# Mutating an antibody Fv against a winged helix-turn-helix regulator

The target was a bacterial winged helix-turn-helix transcriptional regulator.

Target sequence: MKVKDNCWCNKQASEEILELESFLKIIADKNRLRIVCFLDKKGETCVCDIFKNLELSQNLTSHHLKKLRDAFLLDERKEGVFVFYSINRREFKKQEDLLRKIILNKK

Starting Fv, with each chain numbered sequentially: VH: QVQLQESGAEVMKPGASVKISCKATGYTFTSNYIEWVKQRPGHGLEWIGEISPDNGKAYYNEKFKGKATFTADTSSNTAYMQLSSLTSEDSAVYYCARAYSLIDYWGQGTTLTVSS VL: DIELTQSPATLSVTPGDSVSLSCRASQSVDKKLHWYQQKSHESPRLLIKYAFLQSSGIPSRFSGSGSGTDFTLSINSVETEDFGMYFCQQGFSAPRTFGGGTKLEIK

Modelled complex:
């Protein structure tokens, strides 16, 4: 199997690299990574429980949740005055597949 | 070849509901989002939202929450958009489109006319 | 919502002319800015993805540039089949938004 002869990573830019770069920029923040990790483990969680468990201010937590939500990385559900977030697993799977294609050479 | 085939033109009365279908062929239906877009003269193109057919999760533009409802049937590779409580403002061409990371293929459009 | 402002609204040209179409975002969309062509009575067609990558089958006379907030679609030596509407669209932040369009018409 000679998959390295026409390595697309030699191209100045590719759709896959540009898409993955955008994702990595969004999650390259300690607090956004902590939020993602927390939601992955706990599942759908309201904003109040997120900032309490991570010991972040409400304003800082909301700022990071908005960045993740606007980047399509979280699903949002409103129930009255409460807002719940969960991982958009489809989008994270897409990014995992891109990473494995580029670096880990996954079939 | 990737193809998205929408249902035919509809003429509806105010207050009714309509369901537009979008049948996908030529690709793996569950590996891609289906996007819905509204086009009216003078209002350009408006993103209504998207659905992931593999789990049925939908993301709606806030402007269209309560107006549009998305479903997908993986056994027939068909996505649906229902528009409720129709008004004249809902008269438009409605596109379904395929997206992995961006919209790359569009259906032919469904013309909806809402008239009294 | 990220607003996309396209200019000019209408561009009247003679075939053979070279033209540039502008799309300005109200805030950074990085490189997640895409260009679509819509001819009369047709659905849109993808021309340029990620600001500068040509879609498959698109003539080389179409090119794109820009990042962040200012983007340009260039058409070298306009041909008669190029007349129609051109839309930019951002996929960086929910909700996805489109520009108001530029109409390219024969002078």
């Amino acid at each position: 199997m000679k998959v390295k002869d026409n390595c697309w990573c030699n191209k100045q830019a590719s759709e896959e690299i540009l898409e993955l770069e955008s994702f990595l920029k969004i999650i390259a923040d300690k607090n956004r990574l902590r939020i993602v990790c927390f939601l992955d483990k706990k599942g759908e969680t309201c904003v109040c429980d997120i900032f309490k468990n991570l010991e972040l201010s409400q304003n800082l937590t909301s700022h990071h949740l908005k960045k993740l939500r606007d980047a399509f990385l979280l699903d949002e559900r409103k129930e009255g005055v409460f807002v719940f977030y969960s991982i958009n697993r489809r989008e994270f799977k897409k990014q995992e597949d891109l990473l494995r294609k580029i670096i880990l050479n996954k079939k | 070849q990737v193809q998205l085939q929408e249902s035919g033109a509809e003429v509806m009365k105010p207050g009714a509901s309509v369901k537009i279908s979008c049948k996908a062929t030529g690709y793996t239906f569950t590996s891609n989002y289906i996007e819905w877009v509204k086009q009216r003269p003078g209002h350009g193109l408006e993103w209504i939202g998207e659905i992931s057919p593999d789990n049925g999760k939908a993301y709606y533009n806030e402007k269209f929450k309560g107006k549009a409802t998305f479903t997908a049937d993986t056994s027939s590779n068909t996505a649906y958009m229902q528009l409720s409580s129709l008004t004249s403002e809902d008269s438009a061409v409605y596109y379904c489109a395929r997206a992995y990371s961006l919209i790359d293929y569009w259906g032919q459009g469904t013309t909806l006319t809402v008239s009294s | 919502d990220i607003e996309l402002t396209q200019s000019p609204a209408t561009l009247s040209v003679t075939p053979g002319d070279s033209v540039s179409l502008s799309c300005r975002a109200s805030q950074s969309v990085d490189k997640k800015l895409h260009w679509y062509q819509q001819k009369s009575h047709e659905s849109p067609r993808l021309l340029i993805k990620y600001a500068f990558l040509q879609s498959s089958g698109i003539p080389s006379r179409f090119s794109g540039s820009g990042s962040g907030t200012d983007f340009t679609l260039s058409i070298n030596s306009v041909e008669t089949e190029d007349f129609g509407m051109y839309f930019c669209q951002q996929g960086f932040s929910a909700p996805r938004t489109f520009g108001g369009g530029t109409k390219l018409e024969i002078k």

All the structures and binding effects described here were computed by a structure prediction model, and none was measured at the bench.

## Step 1: light Tyr50Phe

Light Tyr50Phe, in CDR-L2, was expected to enhance affinity and became the baseline. The tyrosine had rested against target Glu15 and Leu18 and hydrogen-bonded to target Glu19. Phenylalanine gave up that bond but lay against all three of these helix residues. Nearby, heavy Ser101 switched its hydrogen bond from target Lys94 to Glu15, and heavy Tyr100 reached target Leu98.

The ring therefore seemed more useful than the hydroxyl. A polar group must shed water to enter an interface, and its hydrogen bond may not have repaid that cost.

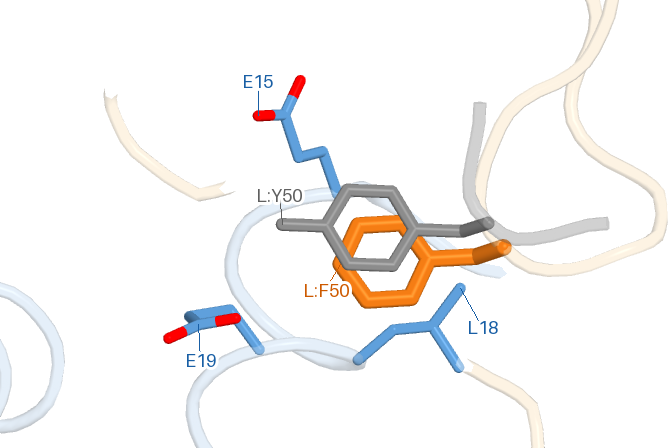
Light Tyr50Phe, with the old side chain in gray, the new one in orange, and target Glu15, Leu18 and Glu19 in blue. Here and below, any dashes link polar atoms that lie close in one sampled model; some don't hold up in repeat predictions, and the text doesn't count them.

## Step 2: light Asp30Gln/Arg96Tyr

With light Asp30Gln/Arg96Tyr, the Fv was far less likely to bind, by the model, and neither mutation was kept. Light Asp30 in CDR-L1 had formed a salt bridge with target Lys25, while light Arg96 in CDR-L3 had leaned on target Phe72. The mutant could not be placed reliably, so its contacts were unknown. Removing the charge opposite Lys25 could have been responsible, as could putting a rigid ring beside Phe72.

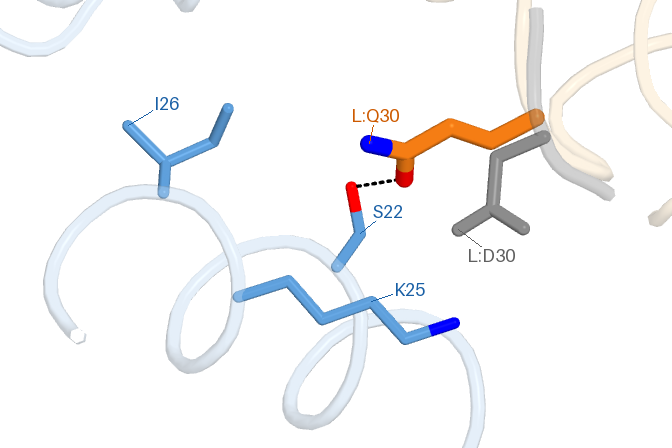
Light Asp30Gln beside target Ser22, Lys25 and Ile26.

## Step 3: heavy Ser31Tyr

Heavy Ser31Tyr left predicted affinity about the same, so the baseline kept serine. This CDR-H1 residue hydrogen-bonded to target Arg90 through its backbone both before and after, which probably explained why the side chain mattered so little. The larger ring found no new partner, and heavy Tyr100 lost its contact with target Leu98 at no evident cost.

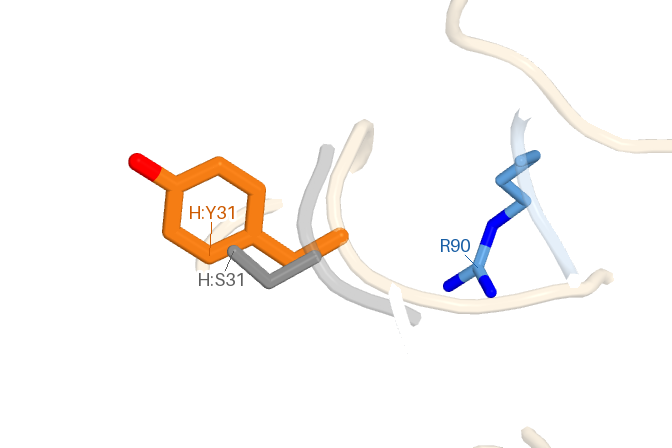
Heavy Ser31Tyr with target Arg90.

## Step 4: heavy Ser101Asp

In CDR-H3, heavy Ser101Asp was expected to reduce affinity and was dropped. Serine had hydrogen-bonded to target Glu15 and sat against Glu19. Aspartate touched both glutamates, bringing its own negative charge close to theirs. Repulsion was the likely problem, and a new salt bridge between light Lys31 and target Glu21 was not enough to rescue the design.

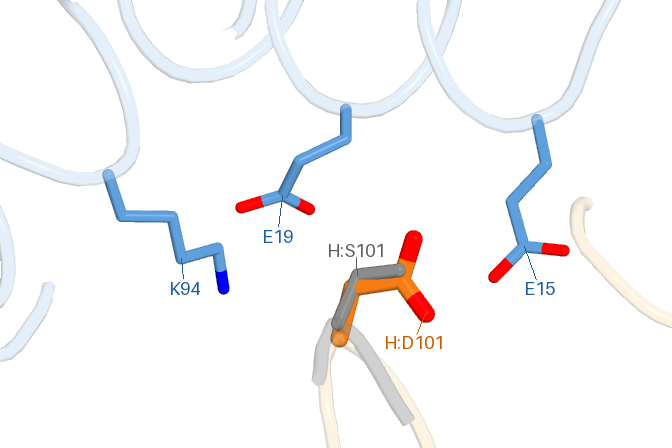
Heavy Ser101Asp among target Glu15, Glu19 and Lys94.

## Step 5: light Lys32Phe

Light Lys32Phe made binding much less likely, by the model, and the baseline stood. This CDR-L1 lysine had paired with target Glu19 in a salt bridge and rested against target Ser22. With phenylalanine, no dependable complex emerged. A plausible reading was that the acidic helix face needed a positive partner here, and a bulky hydrocarbon ring offered the carboxylate little in return for displacing water.

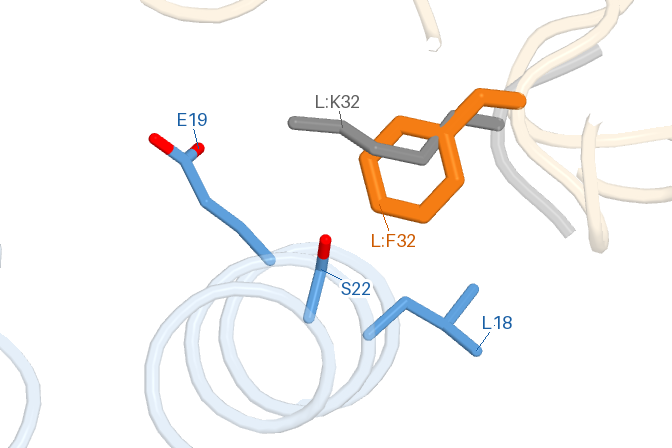
Light Lys32Phe near target Leu18, Glu19 and Ser22.

## Step 6: light Phe50Tyr/Ala94Leu

The pair light Phe50Tyr/Ala94Leu was expected to reduce affinity and was not carried forward. The restored tyrosine regained its hydrogen bond to target Glu19. The other changes of step 1 reversed too: heavy Ser101 returned from target Glu15 to Lys94, and heavy Tyr100 left target Leu98.

In CDR-L3, light Leu94 preserved alanine's backbone-to-backbone hydrogen bond with target Asp70 and its contact with Phe72, but no longer nestled against Asp70. Given step 1, the tyrosine probably contributed to the decline, while the leucine's own effect remained unresolved.

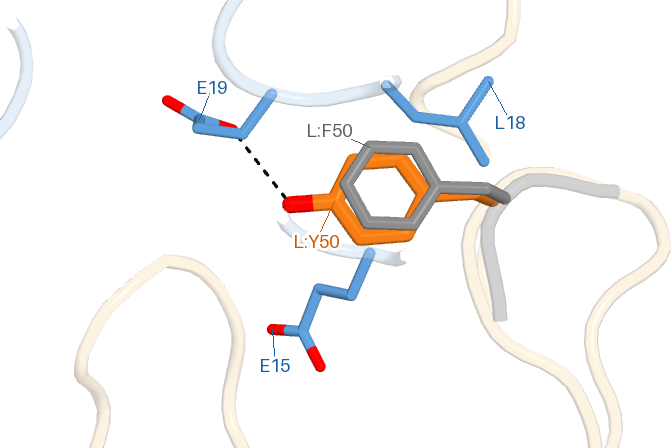
Light Phe50Tyr alongside target Glu15, Leu18 and Glu19.

## Step 7: heavy Tyr33Thr

By the model, heavy Tyr33Thr was about as likely to bind as the baseline, which stayed in place. The CDR-H1 tyrosine had lain against target Arg90 and hydrogen-bonded to Glu91. Threonine only grazed Arg90, and the contact between heavy Tyr100 and target Leu98 also disappeared. The contacts did not explain why these losses cost so little, a reminder that a convincing-looking interaction can be dispensable.

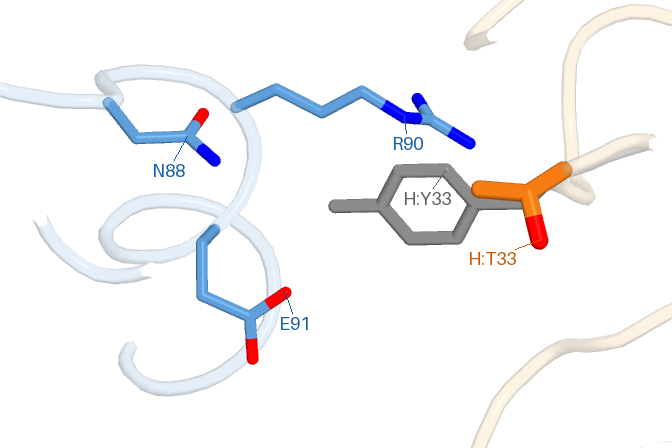
Heavy Tyr33Thr with target Asn88, Arg90 and Glu91.

## Step 8: heavy Tyr100His/light Phe52Ser

Heavy Tyr100His/light Phe52Ser was expected to reduce affinity sharply, and both mutations were discarded. In CDR-H3, histidine retained the backbone hydrogen bond and packing with target Lys94 but missed Leu98. In CDR-L2, phenylalanine had covered target Ala13 and Leu18, whereas serine made no consistent contact.

The changes spread. Heavy Ser101 lost its hold on target Glu15 and Glu19, and light Phe50 also came away from Glu19. Heavy Glu62 and Lys65 gained salt bridges to target Lys78 and Glu76, respectively, although the two lysines ended up close together. Shrinking both aromatic residues may have let the Fv shift away from the helix, but neither mutation could be blamed alone.

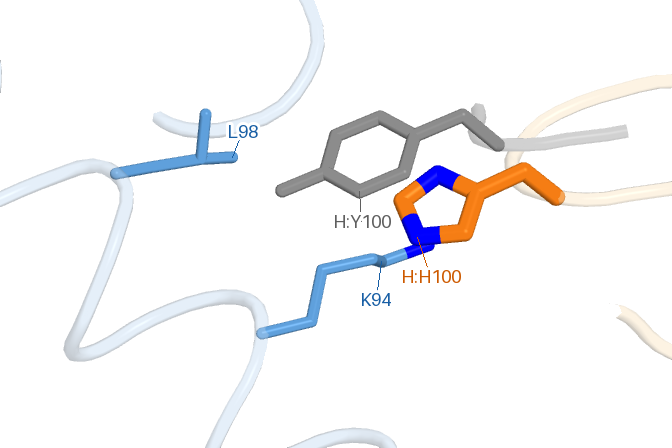
Heavy Tyr100His next to target Lys94 and Leu98.

## Step 9: heavy Asn32Gln

No real change in affinity was expected from heavy Asn32Gln, and it was not adopted. Both amides only brushed target Arg90 from CDR-H1. Lengthening the side chain by a methylene preserved its chemistry and apparently brought nothing useful within reach.

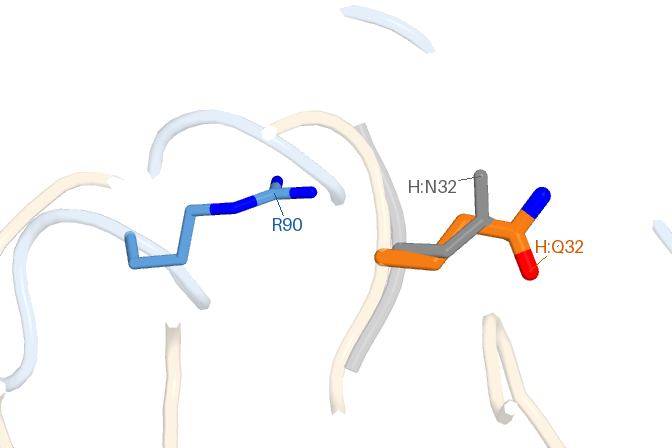
Heavy Asn32Gln near target Arg90.

## Step 10: light Phe92Tyr

Light Phe92Tyr left the modelled likelihood of binding essentially unchanged, so phenylalanine stayed. The CDR-L3 ring had made only glancing contact with target Ser22, Asp70 and Ala71. Tyrosine did the same and also skimmed target Ile26. Its hydroxyl formed no hydrogen bond to the target, consistent with a position that was only loosely engaged.

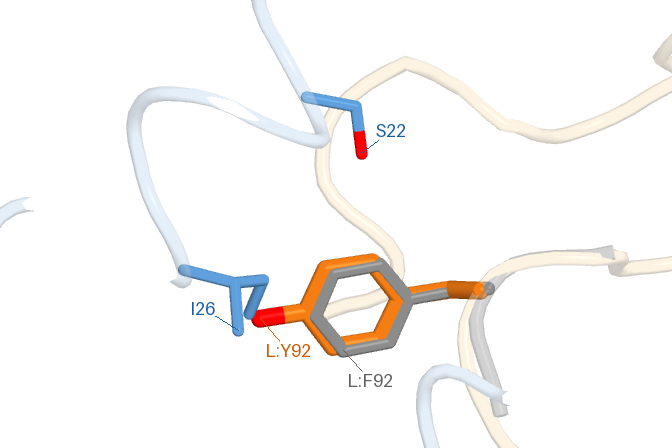
Light Phe92Tyr beside target Ser22 and Ile26.

## Step 11: heavy Tyr33Pro/light Phe50Thr

The model made heavy Tyr33Pro/light Phe50Thr far less likely to bind, and the baseline was retained. Heavy Tyr33 had engaged target Arg90 and Glu91, and light Phe50 had covered target Glu15, Leu18 and Glu19. The mutant's placement was too uncertain to read contacts from.

Step 7 suggested that the heavy-chain ring was expendable, but proline also restricts the backbone and removes its amide hydrogen. A distorted CDR-H1, the loss of the light-chain ring, or both could have accounted for the result.

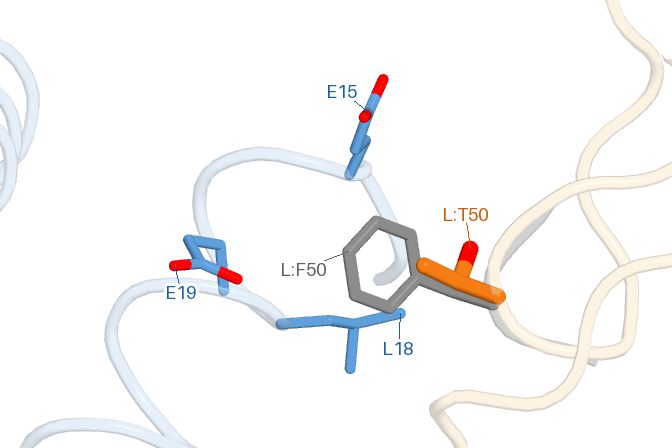
Light Phe50Thr with target Glu15, Leu18 and Glu19.

## Step 12: light Lys32Arg

Light Lys32Arg was expected to reduce affinity, so lysine remained. Arginine preserved the salt bridge to target Glu19 and the packing against Ser22, and even added a hydrogen bond to that serine. Heavy Tyr100 lost target Leu98, but the same loss had been harmless in steps 3 and 7, so the contacts gave no clear explanation. Together with step 5, the result suggested that this site preferred both lysine's charge and its slimmer tip.

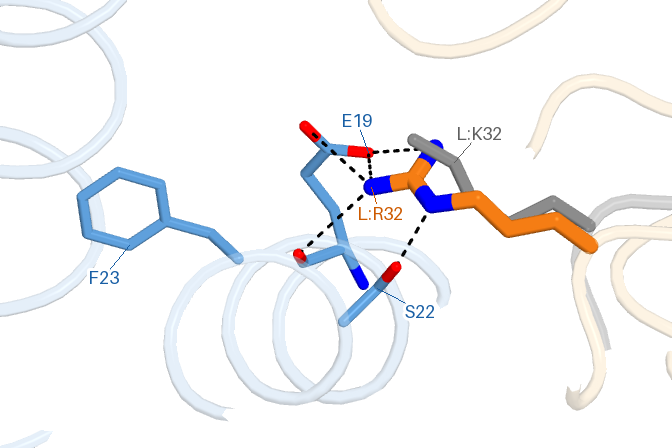
Light Lys32Arg near target Glu19, Ser22 and Phe23.

## Step 13: heavy Ser31Gly/Tyr100Asn

Binding was less likely, by the model, with heavy Ser31Gly/Tyr100Asn, and the pair was set aside. The backbone hydrogen bonds survived, from heavy Gly31 to target Arg90 and from heavy Asn100 to target Lys94. What vanished was the tyrosine's packing against Lys94 and Leu98. That made the missing ring a reasonable suspect, although glycine could also have made CDR-H1 more flexible and costlier to hold in place.

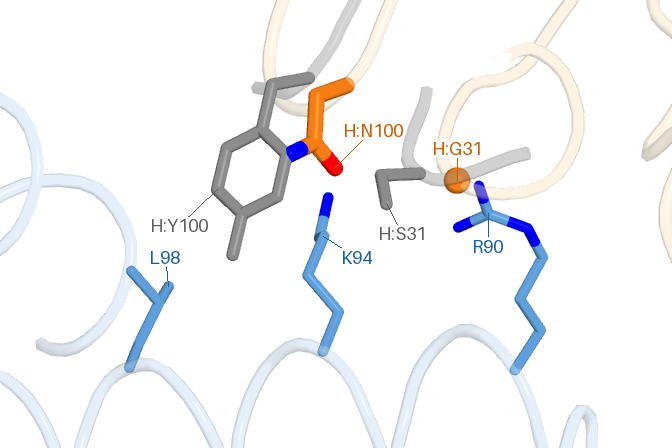
Heavy Ser31Gly/Tyr100Asn with target Arg90, Lys94 and Leu98.

## Step 14: heavy Lys57Arg/light Phe52Leu

Heavy Lys57Arg/light Phe52Leu was expected to enhance affinity, and both mutations joined light Tyr50Phe in the baseline. In CDR-H2, arginine maintained lysine's salt bridge with target Asp75 and added packing against Asp75 and Asn88. Heavy Tyr33 gained a hydrogen bond to target Asn88 as well. Meanwhile, light Leu52 only grazed target Ala13, where phenylalanine had covered Ala13 and Leu18, and heavy Ser101 lost its hydrogen bond to target Glu15.

The gains clustered around the arginine, whose broad, flat guanidinium group offers more surface than lysine's amine. That was a plausible source of the benefit, but neither mutation was tested alone.

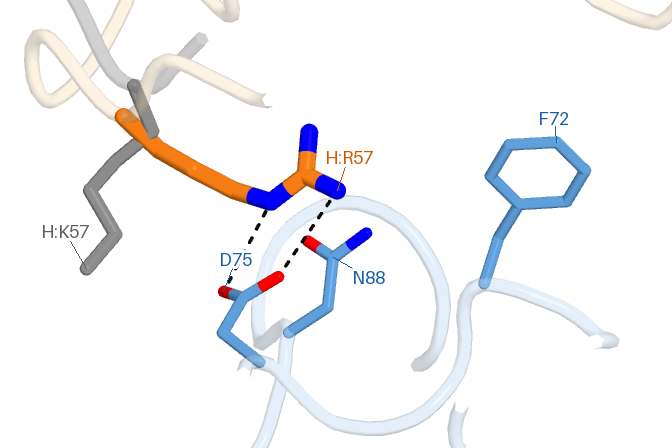
Heavy Lys57Arg among target Phe72, Asp75 and Asn88.

## Step 15: heavy Tyr100Phe

Heavy Tyr100Phe was less likely to bind than the new baseline, by the model, and was rejected. Either ring lay against target Lys94 with the backbone hydrogen bond intact. The mutant even gained packing between heavy Tyr59 and target Phe72, plus a hydrogen bond from heavy Ser101 to target Glu15, so the contacts did not account for the decline. The benefit of removing a hydroxyl in step 1 did not transfer to this tyrosine.

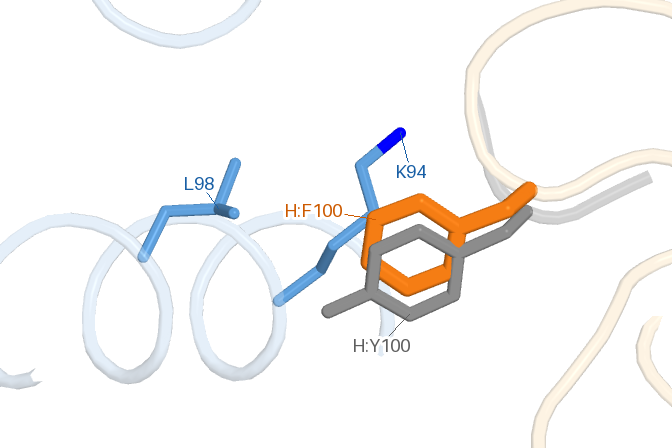
Heavy Tyr100Phe beside target Lys94 and Leu98.

## Step 16: heavy Ser101Pro

A large reduction in affinity was expected from heavy Ser101Pro, so serine was kept. It had been sitting against target Glu19, and with proline the model found no trustworthy arrangement of the complex. Proline may have bent CDR-H3 out of shape, right next to the backbone hydrogen bond made by heavy Tyr100. Along with step 4, this pointed to a need for a small, uncharged residue with an ordinary backbone.

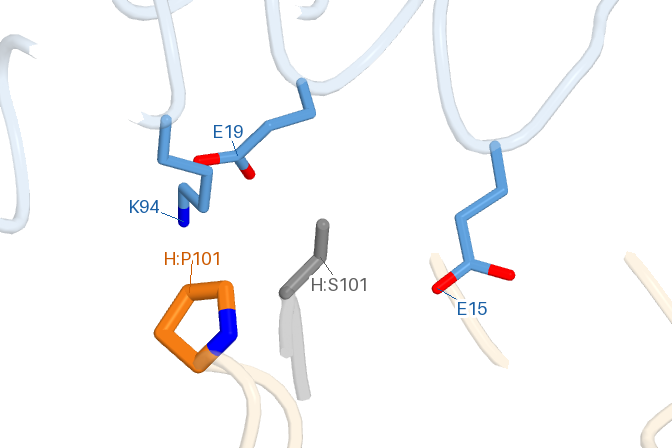
Heavy Ser101Pro with target Glu15, Glu19 and Lys94.

## Step 17: heavy Tyr59Lys

With heavy Tyr59Lys, the Fv was more likely to bind, by the model, and the mutation entered the baseline. In the starting design, this CDR-H2 tyrosine had engaged target Arg69 and Phe72, but by this step it made only faint contact with Arg69 and Asp75. Lysine settled against Phe72. Its flexible methylene chain may have fitted the ring better, and a cation can also be attracted to an aromatic face, although only packing was seen.

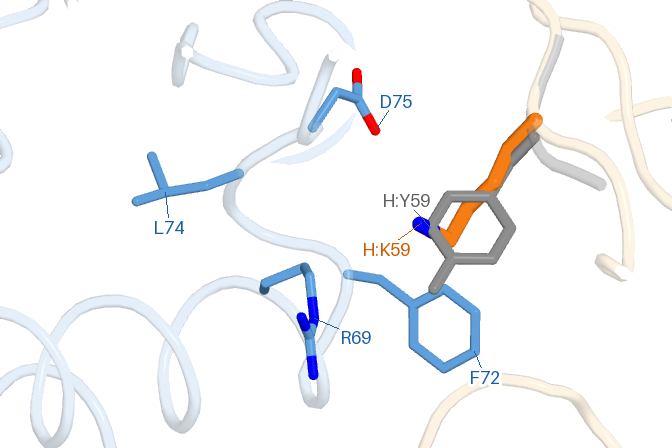
Heavy Tyr59Lys near target Arg69, Phe72, Leu74 and Asp75.

## The resulting design: heavy Lys57Arg/Tyr59Lys and light Tyr50Phe/Phe52Leu

The best design carried heavy Lys57Arg/Tyr59Lys and light Tyr50Phe/Phe52Leu. By the model, it was far more likely to bind than the starting Fv, and its interface was predicted with confidence.

Final sequence: VH: QVQLQESGAEVMKPGASVKISCKATGYTFTSNYIEWVKQRPGHGLEWIGEISPDNGRAKYNEKFKGKATFTADTSSNTAYMQLSSLTSEDSAVYYCARAYSLIDYWGQGTTLTVSS VL: DIELTQSPATLSVTPGDSVSLSCRASQSVDKKLHWYQQKSHESPRLLIKFALLQSSGIPSRFSGSGSGTDFTLSINSVETEDFGMYFCQQGFSAPRTFGGGTKLEIK

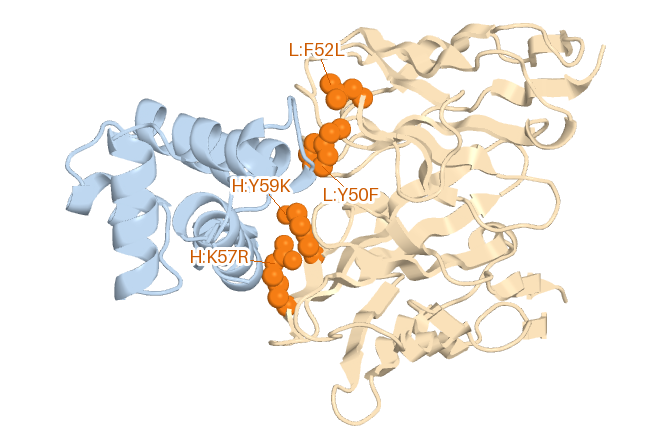
The whole final complex, with the target in pale blue, the Fv in pale orange and the side chains that differ from the start as orange spheres.

## What this target wants from a binder

Along the target helix bearing Glu15, Leu18 and Glu19, the predictions favored a plain aromatic ring flanked by complementary charges. That meant phenylalanine at light 50, lysine specifically at light 32, and a small, neutral serine at heavy 101. Salt bridges from light Lys49 to target Glu15 and from light Asp30 to target Lys25 completed this side, along with packing by light Leu53, though none of these was tested separately.

Around target Phe72 and Asp75, the favored design used long, positively charged side chains: heavy Lys59 and light Arg96 against the ring, and heavy Arg57, which arrived together with light Leu52, against the aspartate. At target Lys94, the predictions preferred tyrosine at heavy 100, even over phenylalanine. Heavy Asp54 supplied the countercharge for target Arg90, while heavy 31, 32 and 33 and light 92 each tolerated a substitution without benefit.

The predictions argued against an acid or a proline at heavy 101, and against phenylalanine or arginine at light 32. Paired mutations that shrank two contacting aromatic residues, or replaced light Asp30 and Arg96 together, also fared very poorly in the model.